The target was a SnoaL-like domain-containing protein from Fusarium, or possibly one domain of it, and the binder was a nanobody. The site combined an exposed helical face with an adjoining hollow bordered by polar loops.

Target sequence: MLLSHLSIFLFAACGTSCTAPEPHTHDHKEDQTPANQQTYIKPLPCNAIIPAPSEQITSQRFQQFVNDFVVKKDLSGAFSLISSNYINHHPGAEDGPDAAWELLSPIWPNNTFQLRRTLFKGNFGWLNYHSSTAGEIIDKFRWENGCIVEHWDDGEVWPTAVVHEEL

Starting nanobody: QVQLQESGGGLVQAGGSLRLSCAGSGRTSSIFSIAWFRQAPGKEREFVSSIFWSEGTTVYRDSVKGRFTIARDNAANAVYLQMNSLKPEDTAVYYCAAILKSFTKAYWGQGTQVTVSS

Numbering runs sequentially along each chain, with no antibody scheme. All structures, and the effect of every sequence change, came from computational prediction rather than measurement. Each trial modified the best design so far, called the parent.

## Trial 1: S54K, T57I, K105S

In the binder's CDR2, S54 hydrogen-bonded to the backbone of target T133, and T57 had no steady contact. In CDR3, K105 bonded to the backbone of target H90 and P91. The variant's predicted hold on the target was stronger, and it became the parent.

The pose shifted, with K54 against target T133, I57 grazing N110 and S105 against A93. Those lysine and serine hydrogen bonds were apparently dispensable, though no single substitution could be credited.

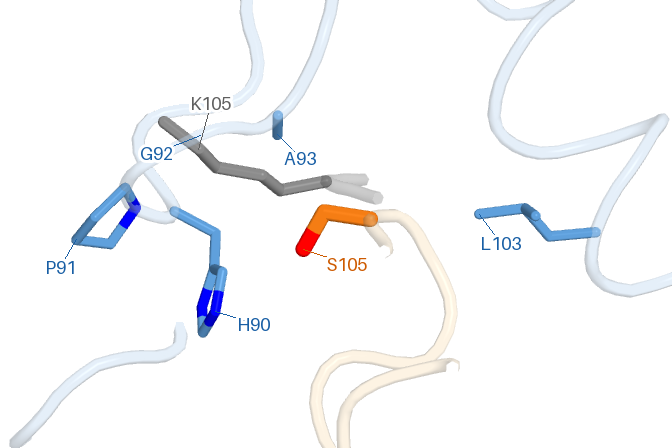
K105S near target H90, P91 and A93, with the old side chain gray, the new one orange and target residues blue. Throughout, dashed lines are the polar contacts of just the one model drawn; the discussion ignores those that don't recur across predictions.

## Trial 2: S50N, F103V, T104N

Binder S50 grazed target I107, F103 lay against a largely hydrophobic patch including L104, W108 and I137, and T104 hydrogen-bonded to N88. The variant was predicted to bind far less readily.

No reliable pose emerged. Valine probably could not fill the space of the aromatic ring, although either asparagine may have contributed.

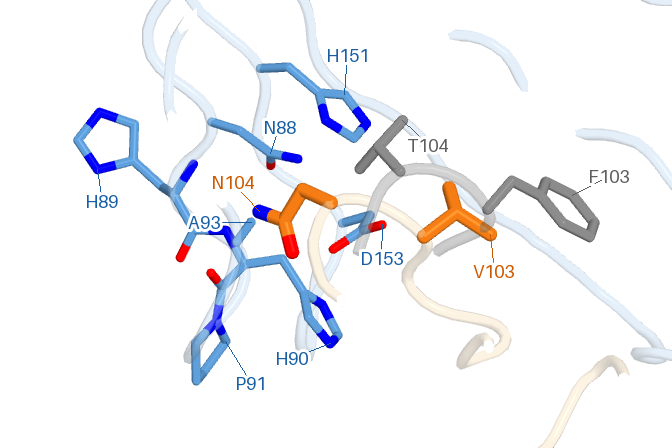
F103V and T104N on the parent's pose, near target N88, H90 and H151.

## Trial 3: S33V, L100V, T104G

Binder S33 brushed target I107, L100 rested on H90, and T104 bonded to N88 and touched A100. With these substitutions, predicted affinity rose, and all three were kept.

V33 packed against target I107, while V100 and G104 made only glancing contacts. Binder F103 left target L104 and W108 for a pocket containing F65 and F69. Removing the neighboring threonine side chain may have let the ring settle there.

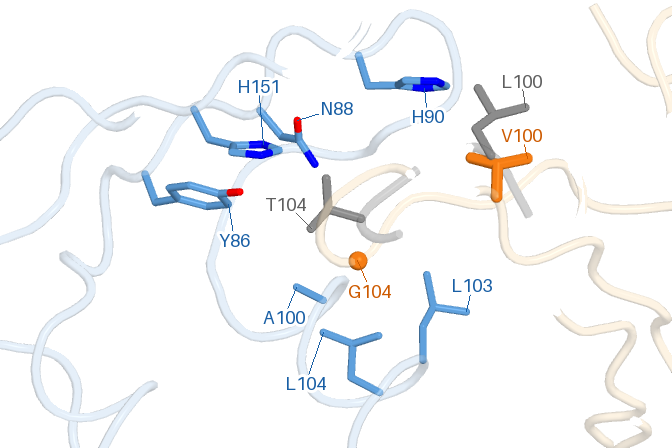
T104G and L100V near target N88, H90 and L103.

## Trial 4: F32L, S102R, S105A

Binder F32, in CDR1, covered target I107, T133 and A134. S102 had no steady partner, and S105 hydrogen-bonded to target N88. This binder ended up binding much worse in the prediction.

It could not be placed with confidence. Arginine may have crowded the loop, and alanine could not supply serine's side-chain hydrogen bond.

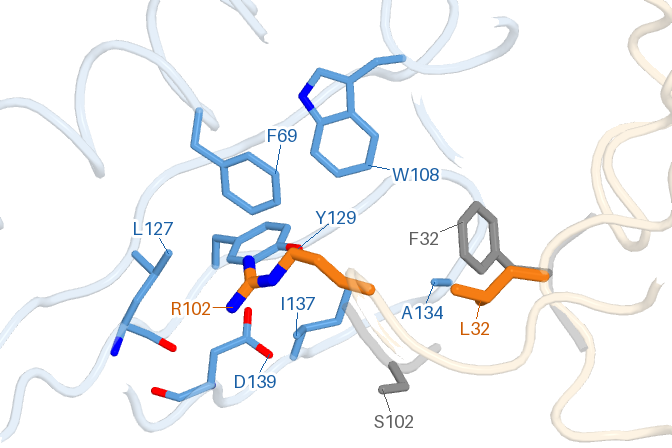
S102R and F32L on the parent's pose, near target W108, Y129 and A134.

## Trial 5: V33F, F52T, F103Y

Binder V33 touched target I107, F52 spanned I107, N110, N111 and T133, and F103 sat among F65, F69, I82, Y86, F141 and H151. The modelled interaction lost a great deal of strength against the parent.

No dependable pose was found. Burying a tyrosine hydroxyl in a mostly nonpolar pocket could have been costly, as could losing the broad ring at 52.

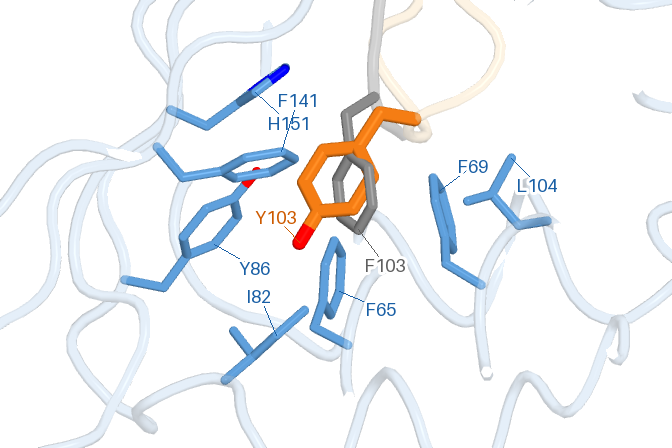
F103Y with target F65, F69, Y86 and F141.

## Trial 6: V59L, S102L, G104D

Binder V59 skimmed target P106 and N110, S102 had no steady contact, and G104 lay lightly against N88 and the helix. The variant was predicted to perform far worse than the parent.

Both leucines gained packing, L102 against target W108, F113 and Y129. However, D104 sat near target D153, and binder S105 lost its bond to N88. Charge repulsion plausibly outweighed the added hydrophobic contact.

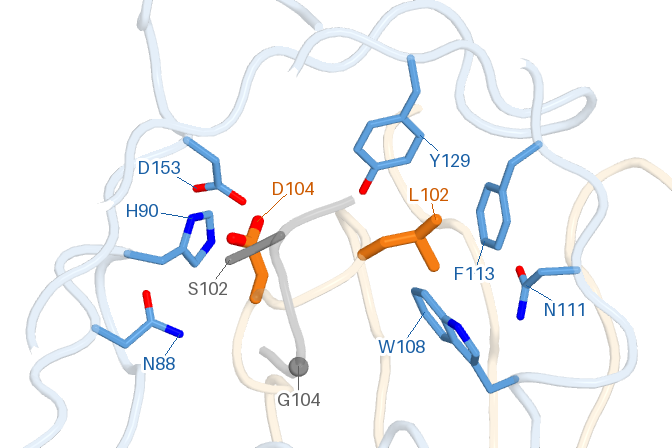
S102L and G104D near target W108, Y129 and D153, with the parent laid onto the new pose.

## Trial 7: V33A, I99L, F103Y

Binder V33 and I99 rested on target I107 and L103 respectively, while F103 occupied the pocket. The variant's computed hold was weaker.

The pose shifted, and none of the three new residues kept a steady contact. Tyrosine again appeared a poor fit, but the two helix contacts vanished at the same time.

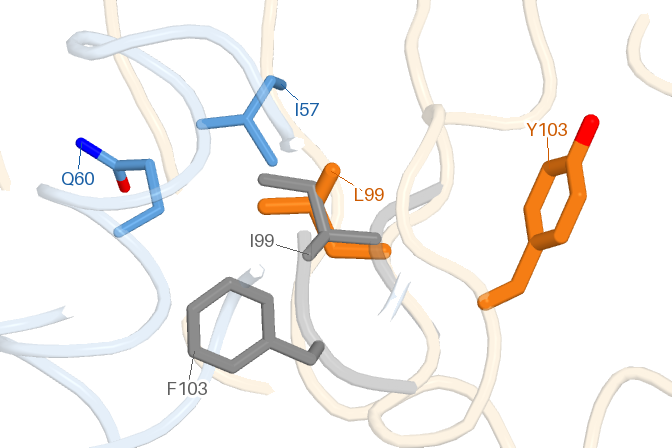
F103Y and I99L with target I57 and Q60, the parent laid onto the new pose.

## Trial 8: V100L, F103T, Y107I

Binder V100 grazed target H90, F103 filled the pocket, and Y107 leaned on H90 and G92. The binder was now expected to bind much less readily.

Its placement was uncertain. Leucine at 100 had been present in earlier parents, so the lost aromatic rings were the likelier cause.

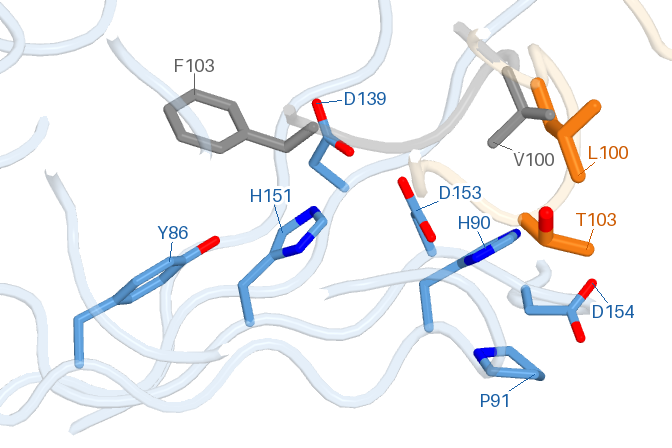
F103T and V100L on the parent's pose, near target Y86, H90 and H151.

## Trial 9: F52Y, I99L, K101R

Binder F52 lay across target I107, N110, N111 and T133, I99 touched L103, and K101 just reached D153. With these substitutions, predicted affinity fell sharply.

Yet Y52 hydrogen-bonded to target N111 and the I107 backbone, L99 packed on the helix, and R101 formed a salt bridge with D154. These favorable-looking contacts did not explain the result.

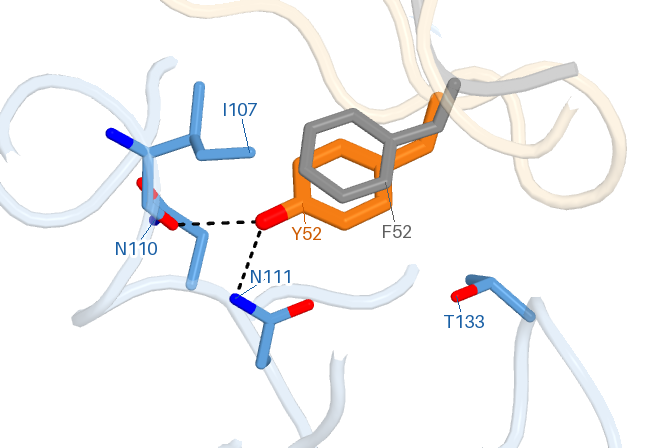
F52Y with target I107, N110, N111 and T133.

## Trial 10: S102T, F103A, S105Y

Binder S102 had no steady partner, F103 sat in the pocket, and S105 bonded to target N88 beside H90 and A93. The variant ended up with far worse predicted binding.

No convincing pose formed. Alanine would have left the pocket largely empty, and tyrosine may have been too bulky at 105.

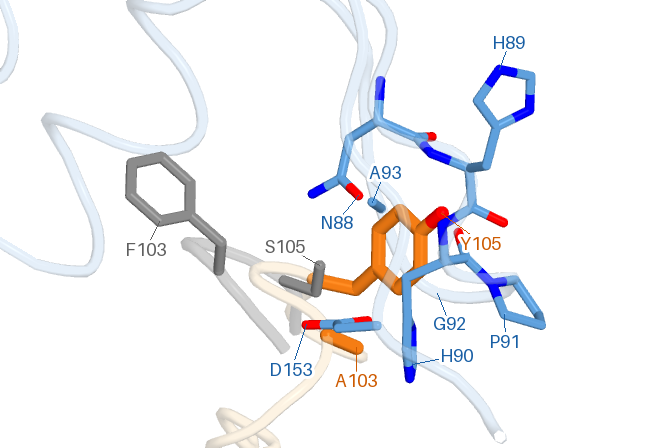
F103A and S105Y on the parent's pose, near target N88, H90 and A93.

## Trial 11: F32I, I57P, S102N

Binder F32 covered target I107, T133 and A134, I57 brushed N110, and S102 made no steady contact. The modelled interaction gained strength, and this variant became the parent.

In a shifted pose, I32 retained target T133 and A134, P57 packed against A35 and N110, and N102 hydrogen-bonded to H90 and D153. A neutral amide can both donate and accept hydrogen bonds, which probably suited this polar rim, though its contribution was not isolated.

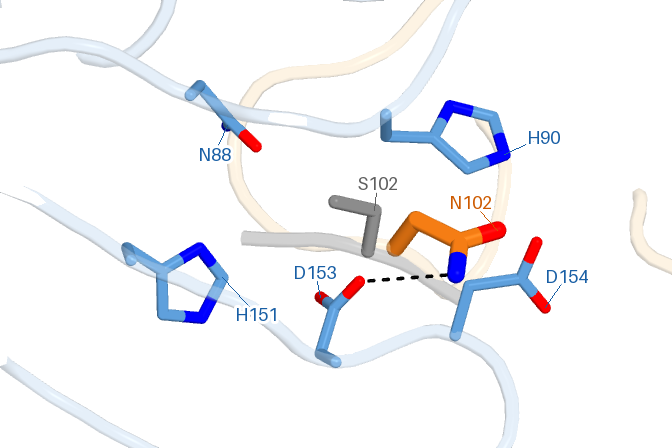
S102N with target H90, D153 and D154.

## Trial 12: S50M, F52D, S105Y

Binder S50 grazed target I107, F52 rested on N110 and T133, and S105 now hydrogen-bonded to H90. The variant performed much worse than the parent in the prediction.

M50 packed against target I107 and Y105 along H90 to A93, but D52 barely reached T133. The side-chain bond from 105 disappeared, as did binder N102's bond to target D153. Extra bulk seemingly did not compensate.

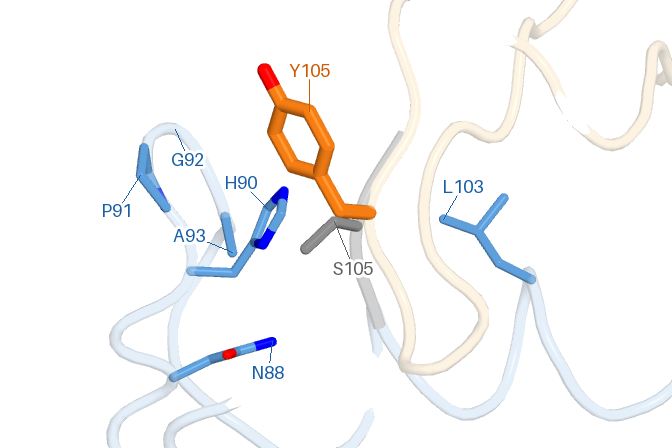
S105Y with target H90, P91, G92 and A93.

## Trial 13: F52L, V59P, N102K

Binder F52 touched target N110 and T133, V59 made glancing contacts, and N102 bridged H90 and D153. The variant's predicted hold was weaker.

K102 formed salt bridges with target D153 and E156 but no hydrogen bond to H90. L52 kept only T133, and P59 remained peripheral. Exposed salt bridges often yield little, perhaps too little here to offset the lost packing.

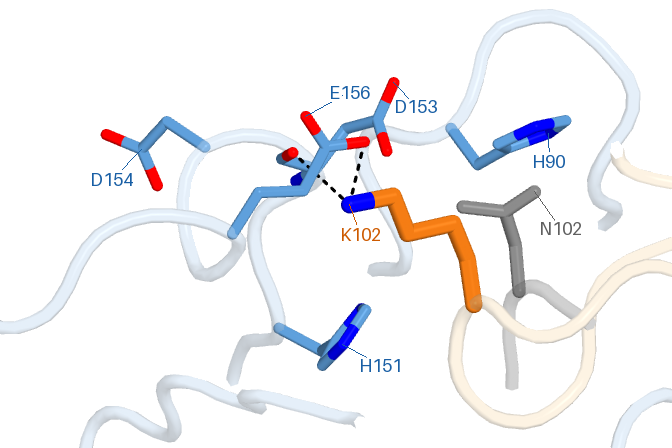
N102K with target H90, D153 and E156.

## Trial 14: P57Y, T58R, F103E

Binder P57 rested on target A35 and N110, T58 grazed A35, and F103 nestled among F69, F79, Y86 and L104. The binder was now predicted to bind far less readily.

It adopted a different pose, with Y57 bonded to target Q63, R58 without a steady partner and E103 outside the pocket. The cost of burying a carboxylate was a likely reason.

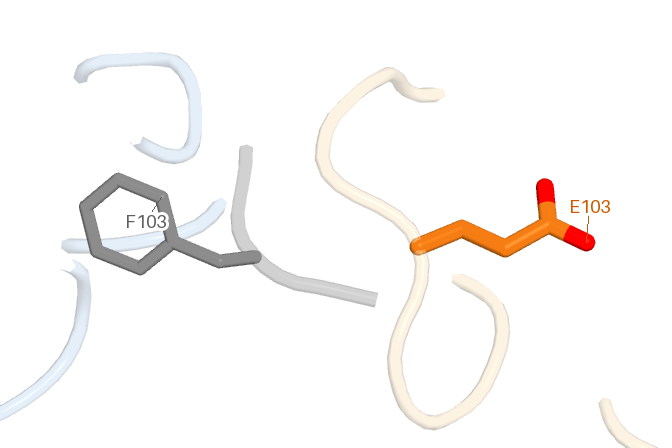
F103E with the parent laid onto the new pose and no target residue close enough to draw.

## Trial 15: N102S, G104T, S105D

Binder N102 bonded to target H90 and D153, G104 lay between the N88 loop and the helix, and S105 bonded to H90. With these substitutions, computed affinity dropped steeply.

D105 hydrogen-bonded to target H90 and A93, but S102 and T104 made only light contacts. Backbone bonds from binder F103 to target D153 and binder A106 to target G92 were lost, suggesting a less well-seated CDR3.

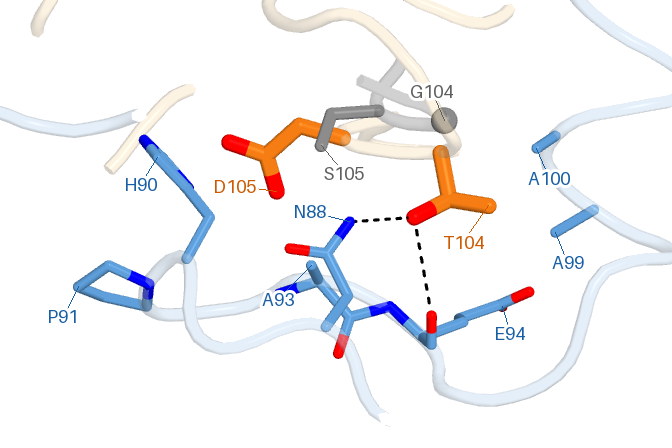
S105D and G104T near target N88, H90 and A93.

## Trial 16: I99L, F103E, S105V

Binder I99 packed against target L103 and I107, F103 filled the pocket, and S105 bonded to H90. The variant ended up binding far worse, by prediction.

No trustworthy pose emerged. Glutamate again seemed unsuited to the pocket, and valine lacked serine's hydroxyl.

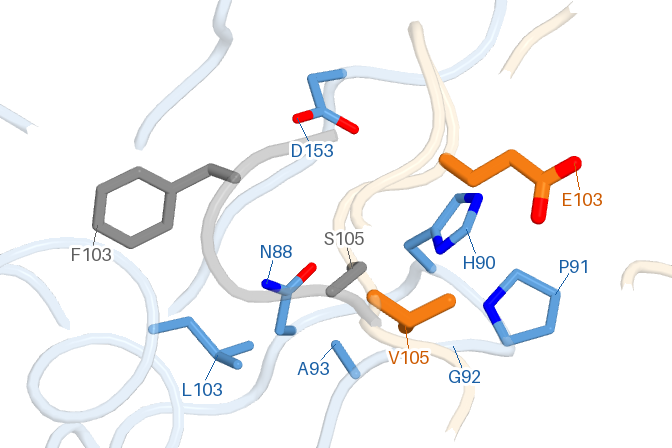
F103E and S105V on the parent's pose, near target N88, H90 and D153.

## Trial 17: I32T, N102D, G104N

Binder I32 touched target T133 and A134, N102 bonded to H90 and D153, and G104 lightly contacted N88 and the helix. The predicted interaction lost much of the parent's strength.

T32 kept its contacts and N104 bonded to target N88 and H151, but D102 faced the like-charged D153. Binder F103 moved from target F69 toward W108. Repulsion and crowding may both have displaced the loop.

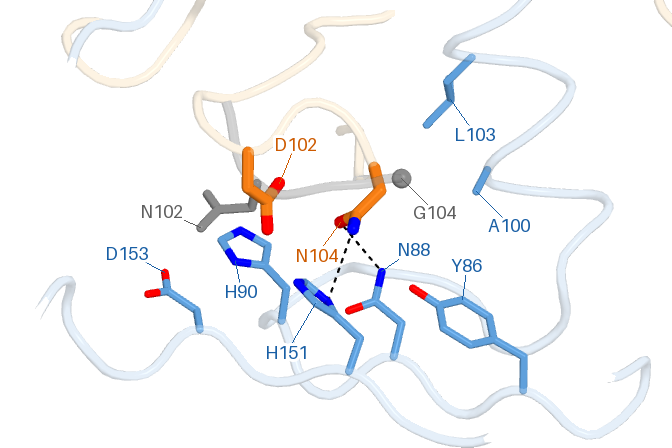
G104N and N102D near target N88, H151 and D153.

## What the predictions favor

The best design came from trial 11, with a confidently modelled interface and far better predicted binding than the start. It carried F32I, S33V, S54K, T57P, L100V, S102N, T104G and K105S.

Final nanobody: QVQLQESGGGLVQAGGSLRLSCAGSGRTSSIIVIAWFRQAPGKEREFVSSIFWKEGPTVYRDSVKGRFTIARDNAANAVYLQMNSLKPEDTAVYYCAAIVKNFGSAYWGQGTQVTVSS

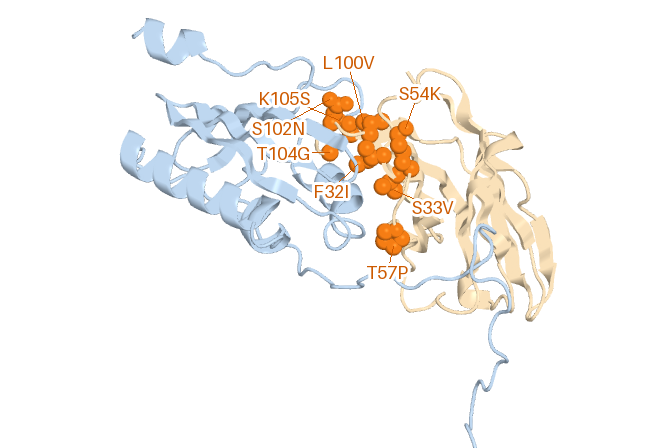
The final complex, with the target pale blue, the binder pale orange and side chains that differ from the start as orange spheres.

Because substitutions always came in threes, these preferences are inferences. The predictions favor phenylalanine at binder 103, in the pocket formed by target F69, F79, Y86, L104 and H151. Around it they favor asparagine at 102 for target H90 and D153, glycine at 104, and a small hydrogen-bonding serine at 105.

The target helix suits hydrophobic binder residues: V33 and I99 against I107, and framework F37 and W108 against L103. Binder R45 pairs with target E102, while binder I32, F52 and P57 together cover target A35, N110, T133 and A134.

The predictions argue against replacing binder F103 or F52, adding a side chain at 104, or placing an acid near target D153. Extra hydrogen bonds and salt bridges alone were no guarantee of better predicted binding.